Mutations in a minibinder against an actinomycete abasic site processing protein

Target, the abasic site processing protein from Actinomycetes: MCGRYVIARATGDLVPLLEAEPGLTYRERISWNVAITSEVPILLERVDDDAEIHRELHTARWGLLPVWAKDRTFSNRAFNARSETVTQKPTFRSAVRARRCAVLADAYYEWTGPKGAKQPYAVRPADHGLITFAGLYEWWKDPETAQWVLSCTILTGPSPETGQGDTLDELAQLHDRIPLAMSPETAQHWLSSGRLSADEAEALVERIRAESFGVVADWEVYPVDRAVGSVRSEGPQLMEPITPPGTSGSLPQL

Starting minibinder, 63 residues: MEEAFKKILKELGISEDHPNYKTALAMVDMIYFIQFKNKENGLERLLAYAEKNRDYILSEINQ

Predicted starting complex, target first:
Amino acid sequence: MCGRYVIARATGDLVPLLEAEPGLTYRERISWNVAITSEVPILLERVDDDAEIHRELHTARWGLLPVWAKDRTFSNRAFNARSETVTQKPTFRSAVRARRCAVLADAYYEWTGPKGAKQPYAVRPADHGLITFAGLYEWWKDPETAQWVLSCTILTGPSPETGQGDTLDELAQLHDRIPLAMSPETAQHWLSSGRLSADEAEALVERIRAESFGVVADWEVYPVDRAVGSVRSEGPQLMEPITPPGTSGSLPQL
Amino acid sequence: MEEAFKKILKELGISEDHPNYKTALAMVDMIYFIQFKNKENGLERLLAYAEKNRDYILSEINQ
Repeated sequence: MCGRYVIARATGDLVPLLEAEPGLTYRERISWNVAITSEVPILLERVDDDAEIHRELHTARWGLLPVWAKDRTFSNRAFNARSETVTQKPTFRSAVRARRCAVLADAYYEWTGPKGAKQPYAVRPADHGLITFAGLYEWWKDPETAQWVLSCTILTGPSPETGQGDTLDELAQLHDRIPLAMSPETAQHWLSSGRLSADEAEALVERIRAESFGVVADWEVYPVDRAVGSVRSEGPQLMEPITPPGTSGSLPQL
Repeated sequence: MEEAFKKILKELGISEDHPNYKTALAMVDMIYFIQFKNKENGLERLLAYAEKNRDYILSEINQ
């Protein structure tokens, strides 16, 4: 599932773009190969005791840790949240009502192909704009160390049906799930700090899912070097387009 | 600090025998950490917040 992505934005670019302030625990994260359980930048709204709203950048562990989780390994089961069930699943239902965020990205990777020969593809806006994925967050107190850990998850939905044209057909062929990217308008509703009823949360999740194909319709999908498969690989070259091995006849694009 | 959170749960009518008492305690601890830890009279403010949001807290622990 969607378990690898890119965030390569400096703080000086994110702050004005998002009209947000760095939270106390925020630290810059730049990587072309972000894996689950690593720390990632998120955008959230916090309401203070004077009812003032603060848009804040934070650094969160990718892989949600609900308050009842026994240890950090729970993240391995909760780095994505299926939007079809997110309002009912014990792992996510509290957060979807009260602790919504945007997970920030430049692109994501997805693999397709036969076993042992899977080819990675990068997926991103054609204009190289910032992605805001619909996400959830939790603050979890580690029972062994008493440290507070901020964690997040990314909502997913079904990929488009075939026959929609262009990028939507490419996404349909790539994988049966997509991470749910938001328009700027829908992100404002999603980030709103107000607590939702279960019905209100379901309606907002449905809106995000219903709009997601329109959001990604002008994105691009292209093959990248298999080096990105190793979580130890790093650097901007990982996003460079390639000609997949075994394709006929093309001259190098250098 | 745990004793203060237990007192708050008692004020909300949440018994230590409640099957989800640990979750309730973790929830109050989390709210304090996020919103009130560095505020003057933070525990008093936490109690006021918890009373105002009692139905929300109860709905979460009764799930």

The site on the target comprised a hydrophobic patch (W139, W148, L24 and V67) bordered by K141, a basic region around S94 (R93, R97, R99 and R195), and a strand running from R46 into a loop at D49. In the starting design, binder helix 2 lay against the two tryptophans, while helix 3 reached D49 and the basic region. All structures and effects on binding were computed rather than measured. Each variant was made from, and compared with, the best design so far, called the reference.

1. D to Q at position 29 was predicted to impair binding. In helix 2 of the starting design, D29 formed a salt bridge with target K141 and rested against W148. The variant could not be placed reliably on the target. Glutamine is longer and uncharged, so loss of the ion pair was a plausible cause, and D29 was kept.

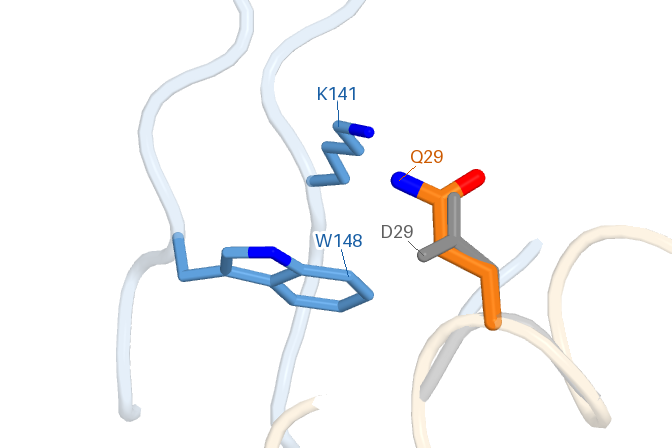
D to Q at position 29, overlaid on the reference pose, with the old side chain in gray, the new one in orange and target K141 and W148 in blue. The close-ups each come from a single predicted structure, whose polar contacts are dashed; only those that persist from model to model count as bonds in the text.

2. When R to N at position 45 was modeled, the complex was essentially unaffected. The helix 3 arginine had paired with target D49, whereas the shorter asparagine made no lasting contact. Elsewhere, binder A26 settled against target V67. The salt bridge was either worth little or offset by this new contact, and the reference was unchanged.

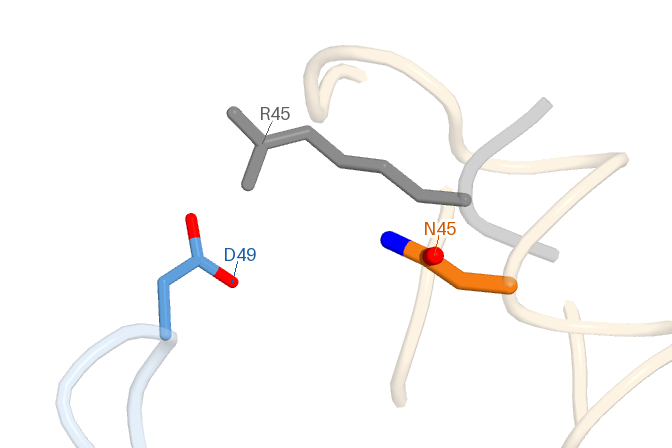
R to N at position 45, with target D49.

3. Variant S to D at position 59 was predicted to be affinity-enhancing. Near the end of helix 3, serine had only grazed target R97, while aspartate formed a salt bridge with it. A negative charge appeared to suit this arginine-rich surface, and the variant became the reference.

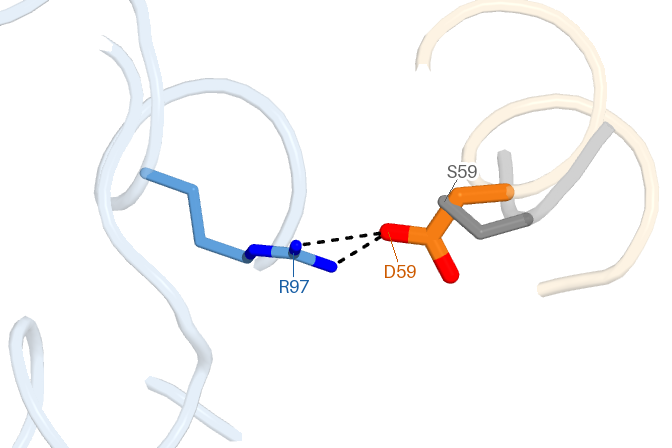
S to D at position 59, with target R97.

4. F to Y at position 36 was expected to weaken binding. Both rings lay against target D49 from helix 2, and the added hydroxyl gained no hydrogen bond to the target. The contacts did not explain the decline. F36 was retained.

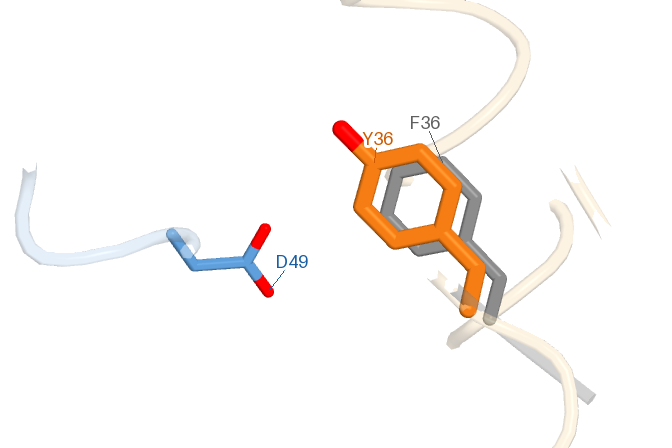
F to Y at position 36, with target D49.

5. When M to D at position 30 was modeled, the complex was strongly destabilized. The helix 2 methionine had nestled against target W139 and W148, and the variant had no dependable binding pose. Aspartate is short and costly to remove from water, which probably made it a poor partner for the two aromatic rings. The mutation was dropped.

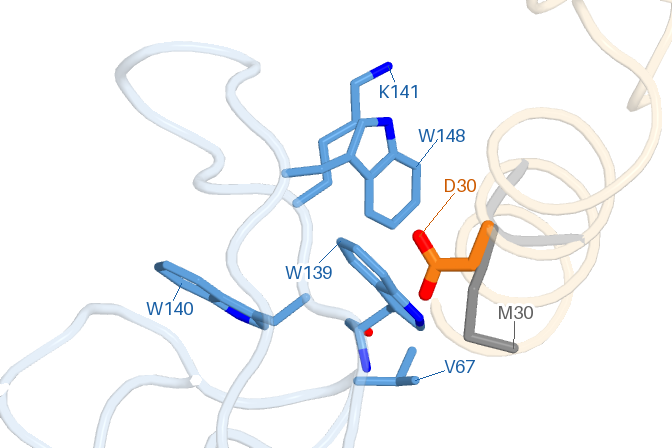
M to D at position 30, overlaid on the reference pose, with target V67, W139, W140, K141 and W148.

6. Variant F to I at position 33 was computed to be sharply affinity-lowering. One helical turn from M30, binder F33 had touched target L24, W139 and W148 together. With isoleucine, the binder's placement became uncertain. Hydrophobicity alone seemed insufficient, perhaps because a smaller, branched side chain could not span the patch as the flat ring did. F33 stayed.

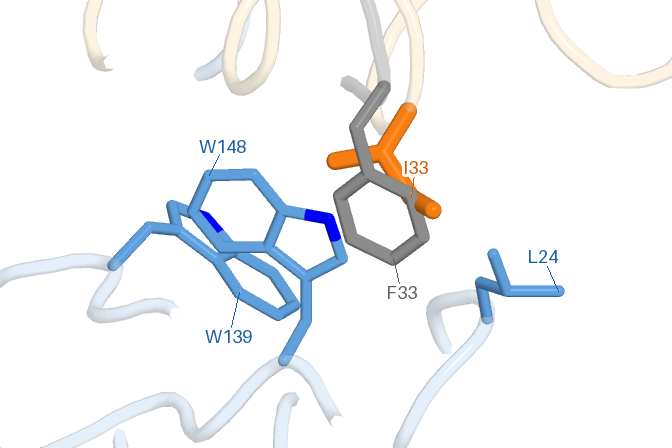
F to I at position 33, with target L24, W139 and W148.

7. M to W at position 30 probably impaired binding, according to the prediction. Methionine had fitted against target W139 and W148, but no convincing arrangement emerged for the variant. The bulky, rigid indole may have been hard to accommodate, although it cost less than aspartate had. The reference kept M30.

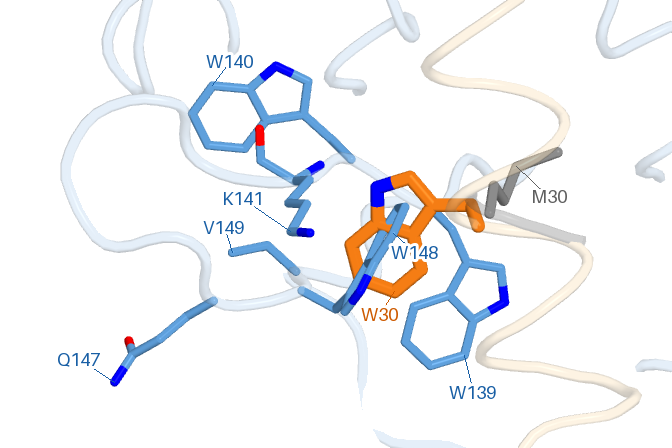
M to W at position 30, overlaid on the reference pose, with target W139, W148 and their neighbors.

8. When A to H at position 26 was modeled, the complex was greatly stabilized. Alanine in helix 2 had scarcely reached target V67 and W148. Histidine pressed against both and formed a hydrogen bond to the backbone of target W139. Farther away, binder Q35 gained a hydrogen bond to target R46, and binder Y49 met target D49. The imidazole probably helped by filling spare room while also satisfying a polar backbone group. This variant, carrying H26 and D59, became the reference.

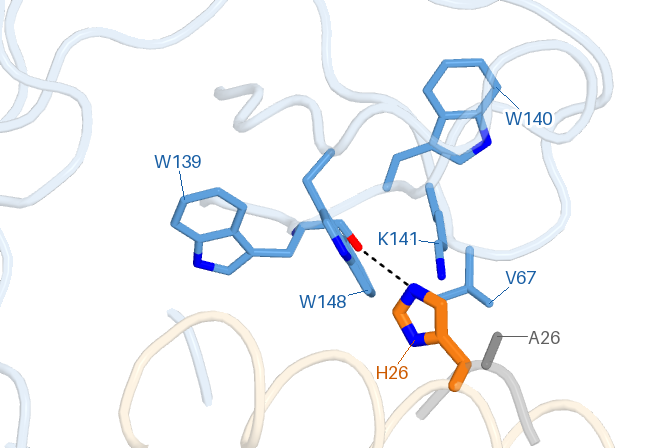
A to H at position 26, with target V67, W139, W140, K141 and W148.

9. Variant F to A at position 36 was predicted to be affinity-lowering. Removing the ring ended this position's contact with target D49, and the hydrogen bond from binder Q35 to target R46 disappeared. Binder Y49 gained a hydrogen bond to target D49, while binder Y56 touched target A98 and hydrogen-bonded to R99. These gains apparently did not cover the losses, and alanine was not adopted.

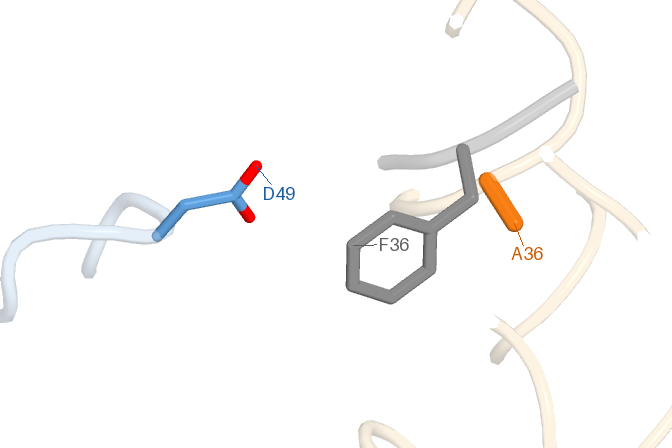
F to A at position 36, with target D49.

10. M to F at position 30 was expected to impair binding. Phenylalanine still contacted target W139 and W148, but binder F33 and I34 both came away from W139, and binder Q35 lost its hydrogen bond to target R46. The stiff ring seemed to keep its own contacts at the expense of its neighbors, so the flexible methionine remained.

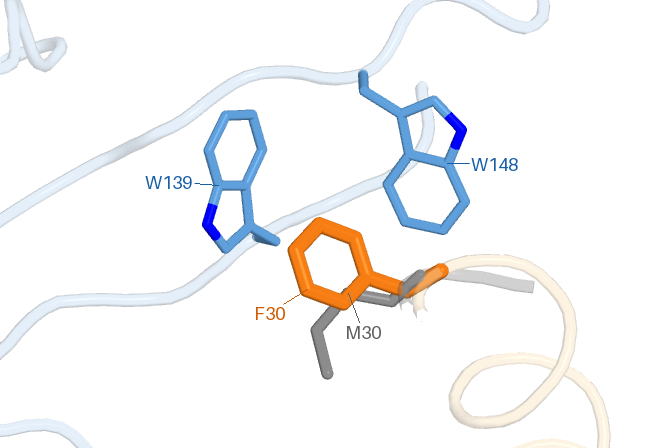
M to F at position 30, with target W139 and W148.

11. When Q to D at position 63 was modeled, the stability of the complex hardly changed. The binder's last residue exchanged contact with target S94 for salt bridges to R97 and R195. Ion pairs at a potentially mobile chain end may have been worth no more than the contact they replaced. Q63 was kept.

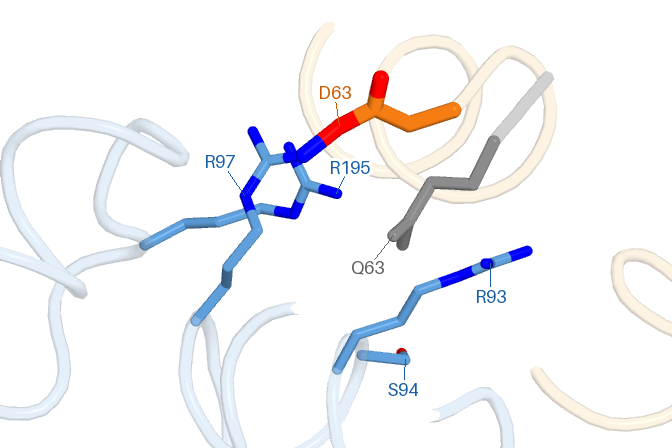
Q to D at position 63, with target R93, S94, R97 and R195.

12. Variant Y to D at position 56 was computed to be affinity-enhancing. This helix 3 position lay against target R195 both before and after, with no new salt bridge, so the contacts alone did not account for the gain. Longer-range attraction between the carboxylate and the surrounding target arginines was one possibility. D56 joined H26 and D59 in the reference.

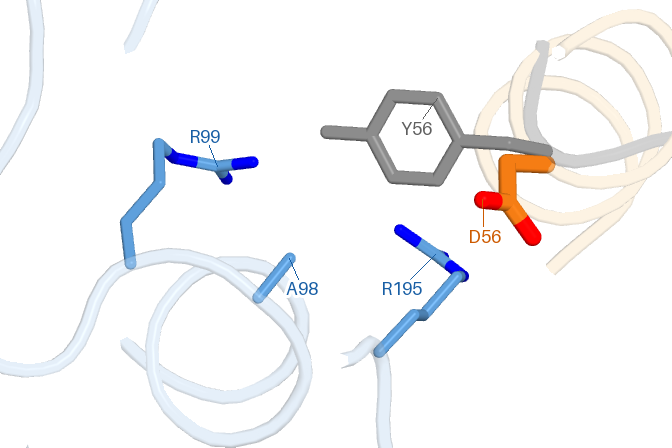
Y to D at position 56, with target A98, R99 and R195.

13. E to D at position 60 was predicted to weaken binding. From helix 3, glutamate had hydrogen-bonded to target S94 and formed salt bridges with R99 and R195. Aspartate held on to R195 alone. Binder Q63 also rearranged, trading its hydrogen bond to target R97 for simple packing and gaining a backbone hydrogen bond to R93. With the charge unchanged, the shorter reach was the likely cause, and E60 stayed.

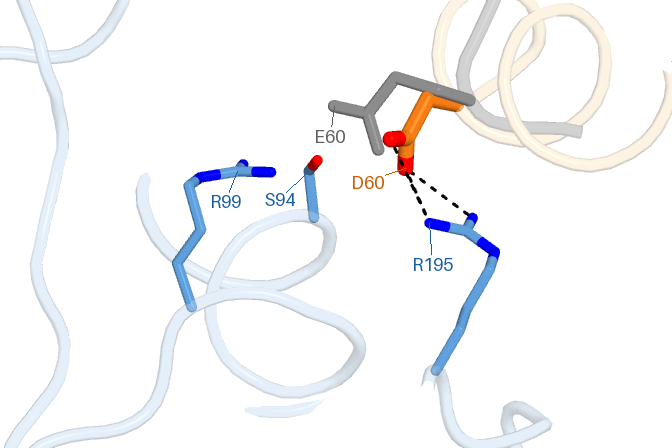
E to D at position 60, with target S94, R99 and R195.

14. When E to L at position 60 was modeled, the complex was severely destabilized. Leucine still leaned on target R195 but made none of glutamate's polar interactions, and neighboring binder D59 lost both its packing and its salt bridge with R195. The penalty exceeded that for aspartate, suggesting that charge mattered as well as length. Leucine was discarded.

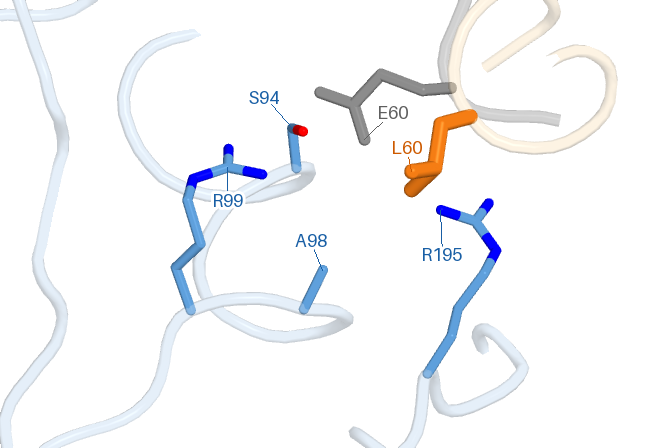
E to L at position 60, with target S94, A98, R99 and R195.

15. Variant L to I at position 58 was predicted to be affinity-preserving. Neither side chain engaged the target consistently from this helix 3 position, which fitted the lack of effect. Binder Q63 picked up packing against target R97 without evident benefit, and the reference stood.

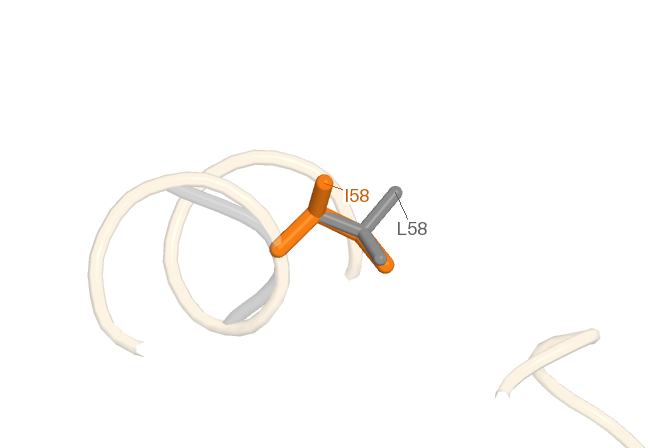
L to I at position 58, with no target residue near enough to be drawn.

16. F to Y at position 36, now in the reference containing H26 and D56, made little difference to predicted binding. Tyrosine kept the ring's contact with target D49 and this time added a hydrogen bond to it, while binder Y49 lost its contact with that residue. The two changes may have canceled out. Set beside variant 4, this suggested that the mutation's effect depended on the rest of the binder. F36 was retained.

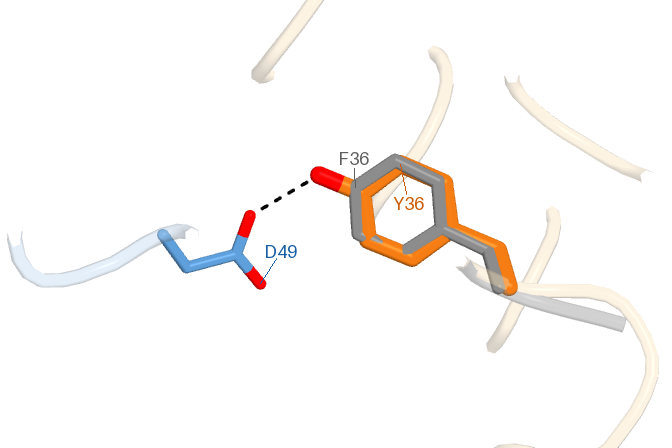
F to Y at position 36 in the later reference, with target D49.

17. When E to A at position 60 was modeled, the complex was strongly destabilized. Alanine only brushed target R195, with none of glutamate's bonds to S94, R99 and R195, and the binder shifted on the target. Binder D56 and D59 no longer lay against R195, and the salt bridge from binder R45 to target D49 broke. E60 therefore appeared to anchor helix 3, and it was kept.

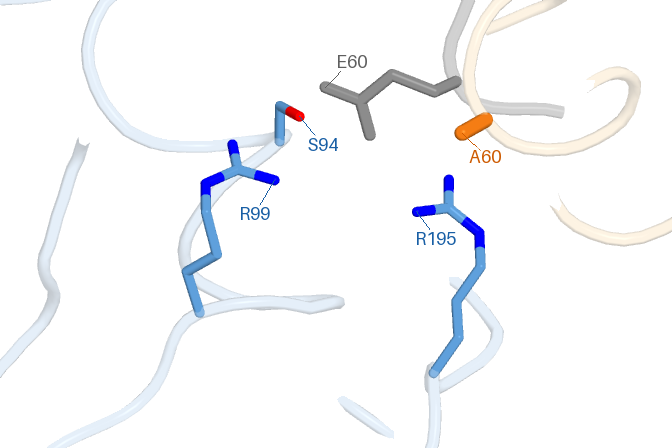
E to A at position 60, with target S94, R99 and R195.

The best design was variant 12, which combined A to H at position 26, Y to D at position 56 and S to D at position 59. It was predicted to bind far better than the starting design, and its interface was modeled with confidence.

Final sequence: MEEAFKKILKELGISEDHPNYKTALHMVDMIYFIQFKNKENGLERLLAYAEKNRDDILDEINQ

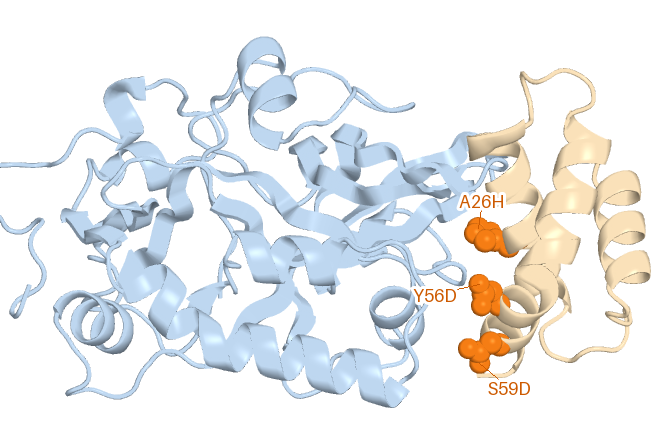
The whole final complex, with the target in pale blue, the binder in pale orange and the side chains that differ from the start as orange spheres.

On binder helix 2, the predictions favored a close fit to target W139 and W148. This meant histidine at 26 for packing and a hydrogen bond to the target backbone, flexible methionine at 30 and an aromatic ring at 33, with I34 alongside and an acidic residue at 29 facing target K141. Toward target R46 and D49, binder Q35 supplied hydrogen bonds, and phenylalanine at 36 was matched at best by tyrosine. On helix 3, the predictions favored negative charge facing the target's arginines, with aspartates at 56 and 59 and above all glutamate at 60, which was long enough to reach target S94, R99 and R195 together. The mutations tried at 45, 58 and 63 mattered little, even when salt bridges were lost or gained. The changes predicted to be worth avoiding were an acid or a bulky ring at 30, removal of the ring at 33 or 36, loss of the charge at 29, and a shorter or uncharged side chain at 60.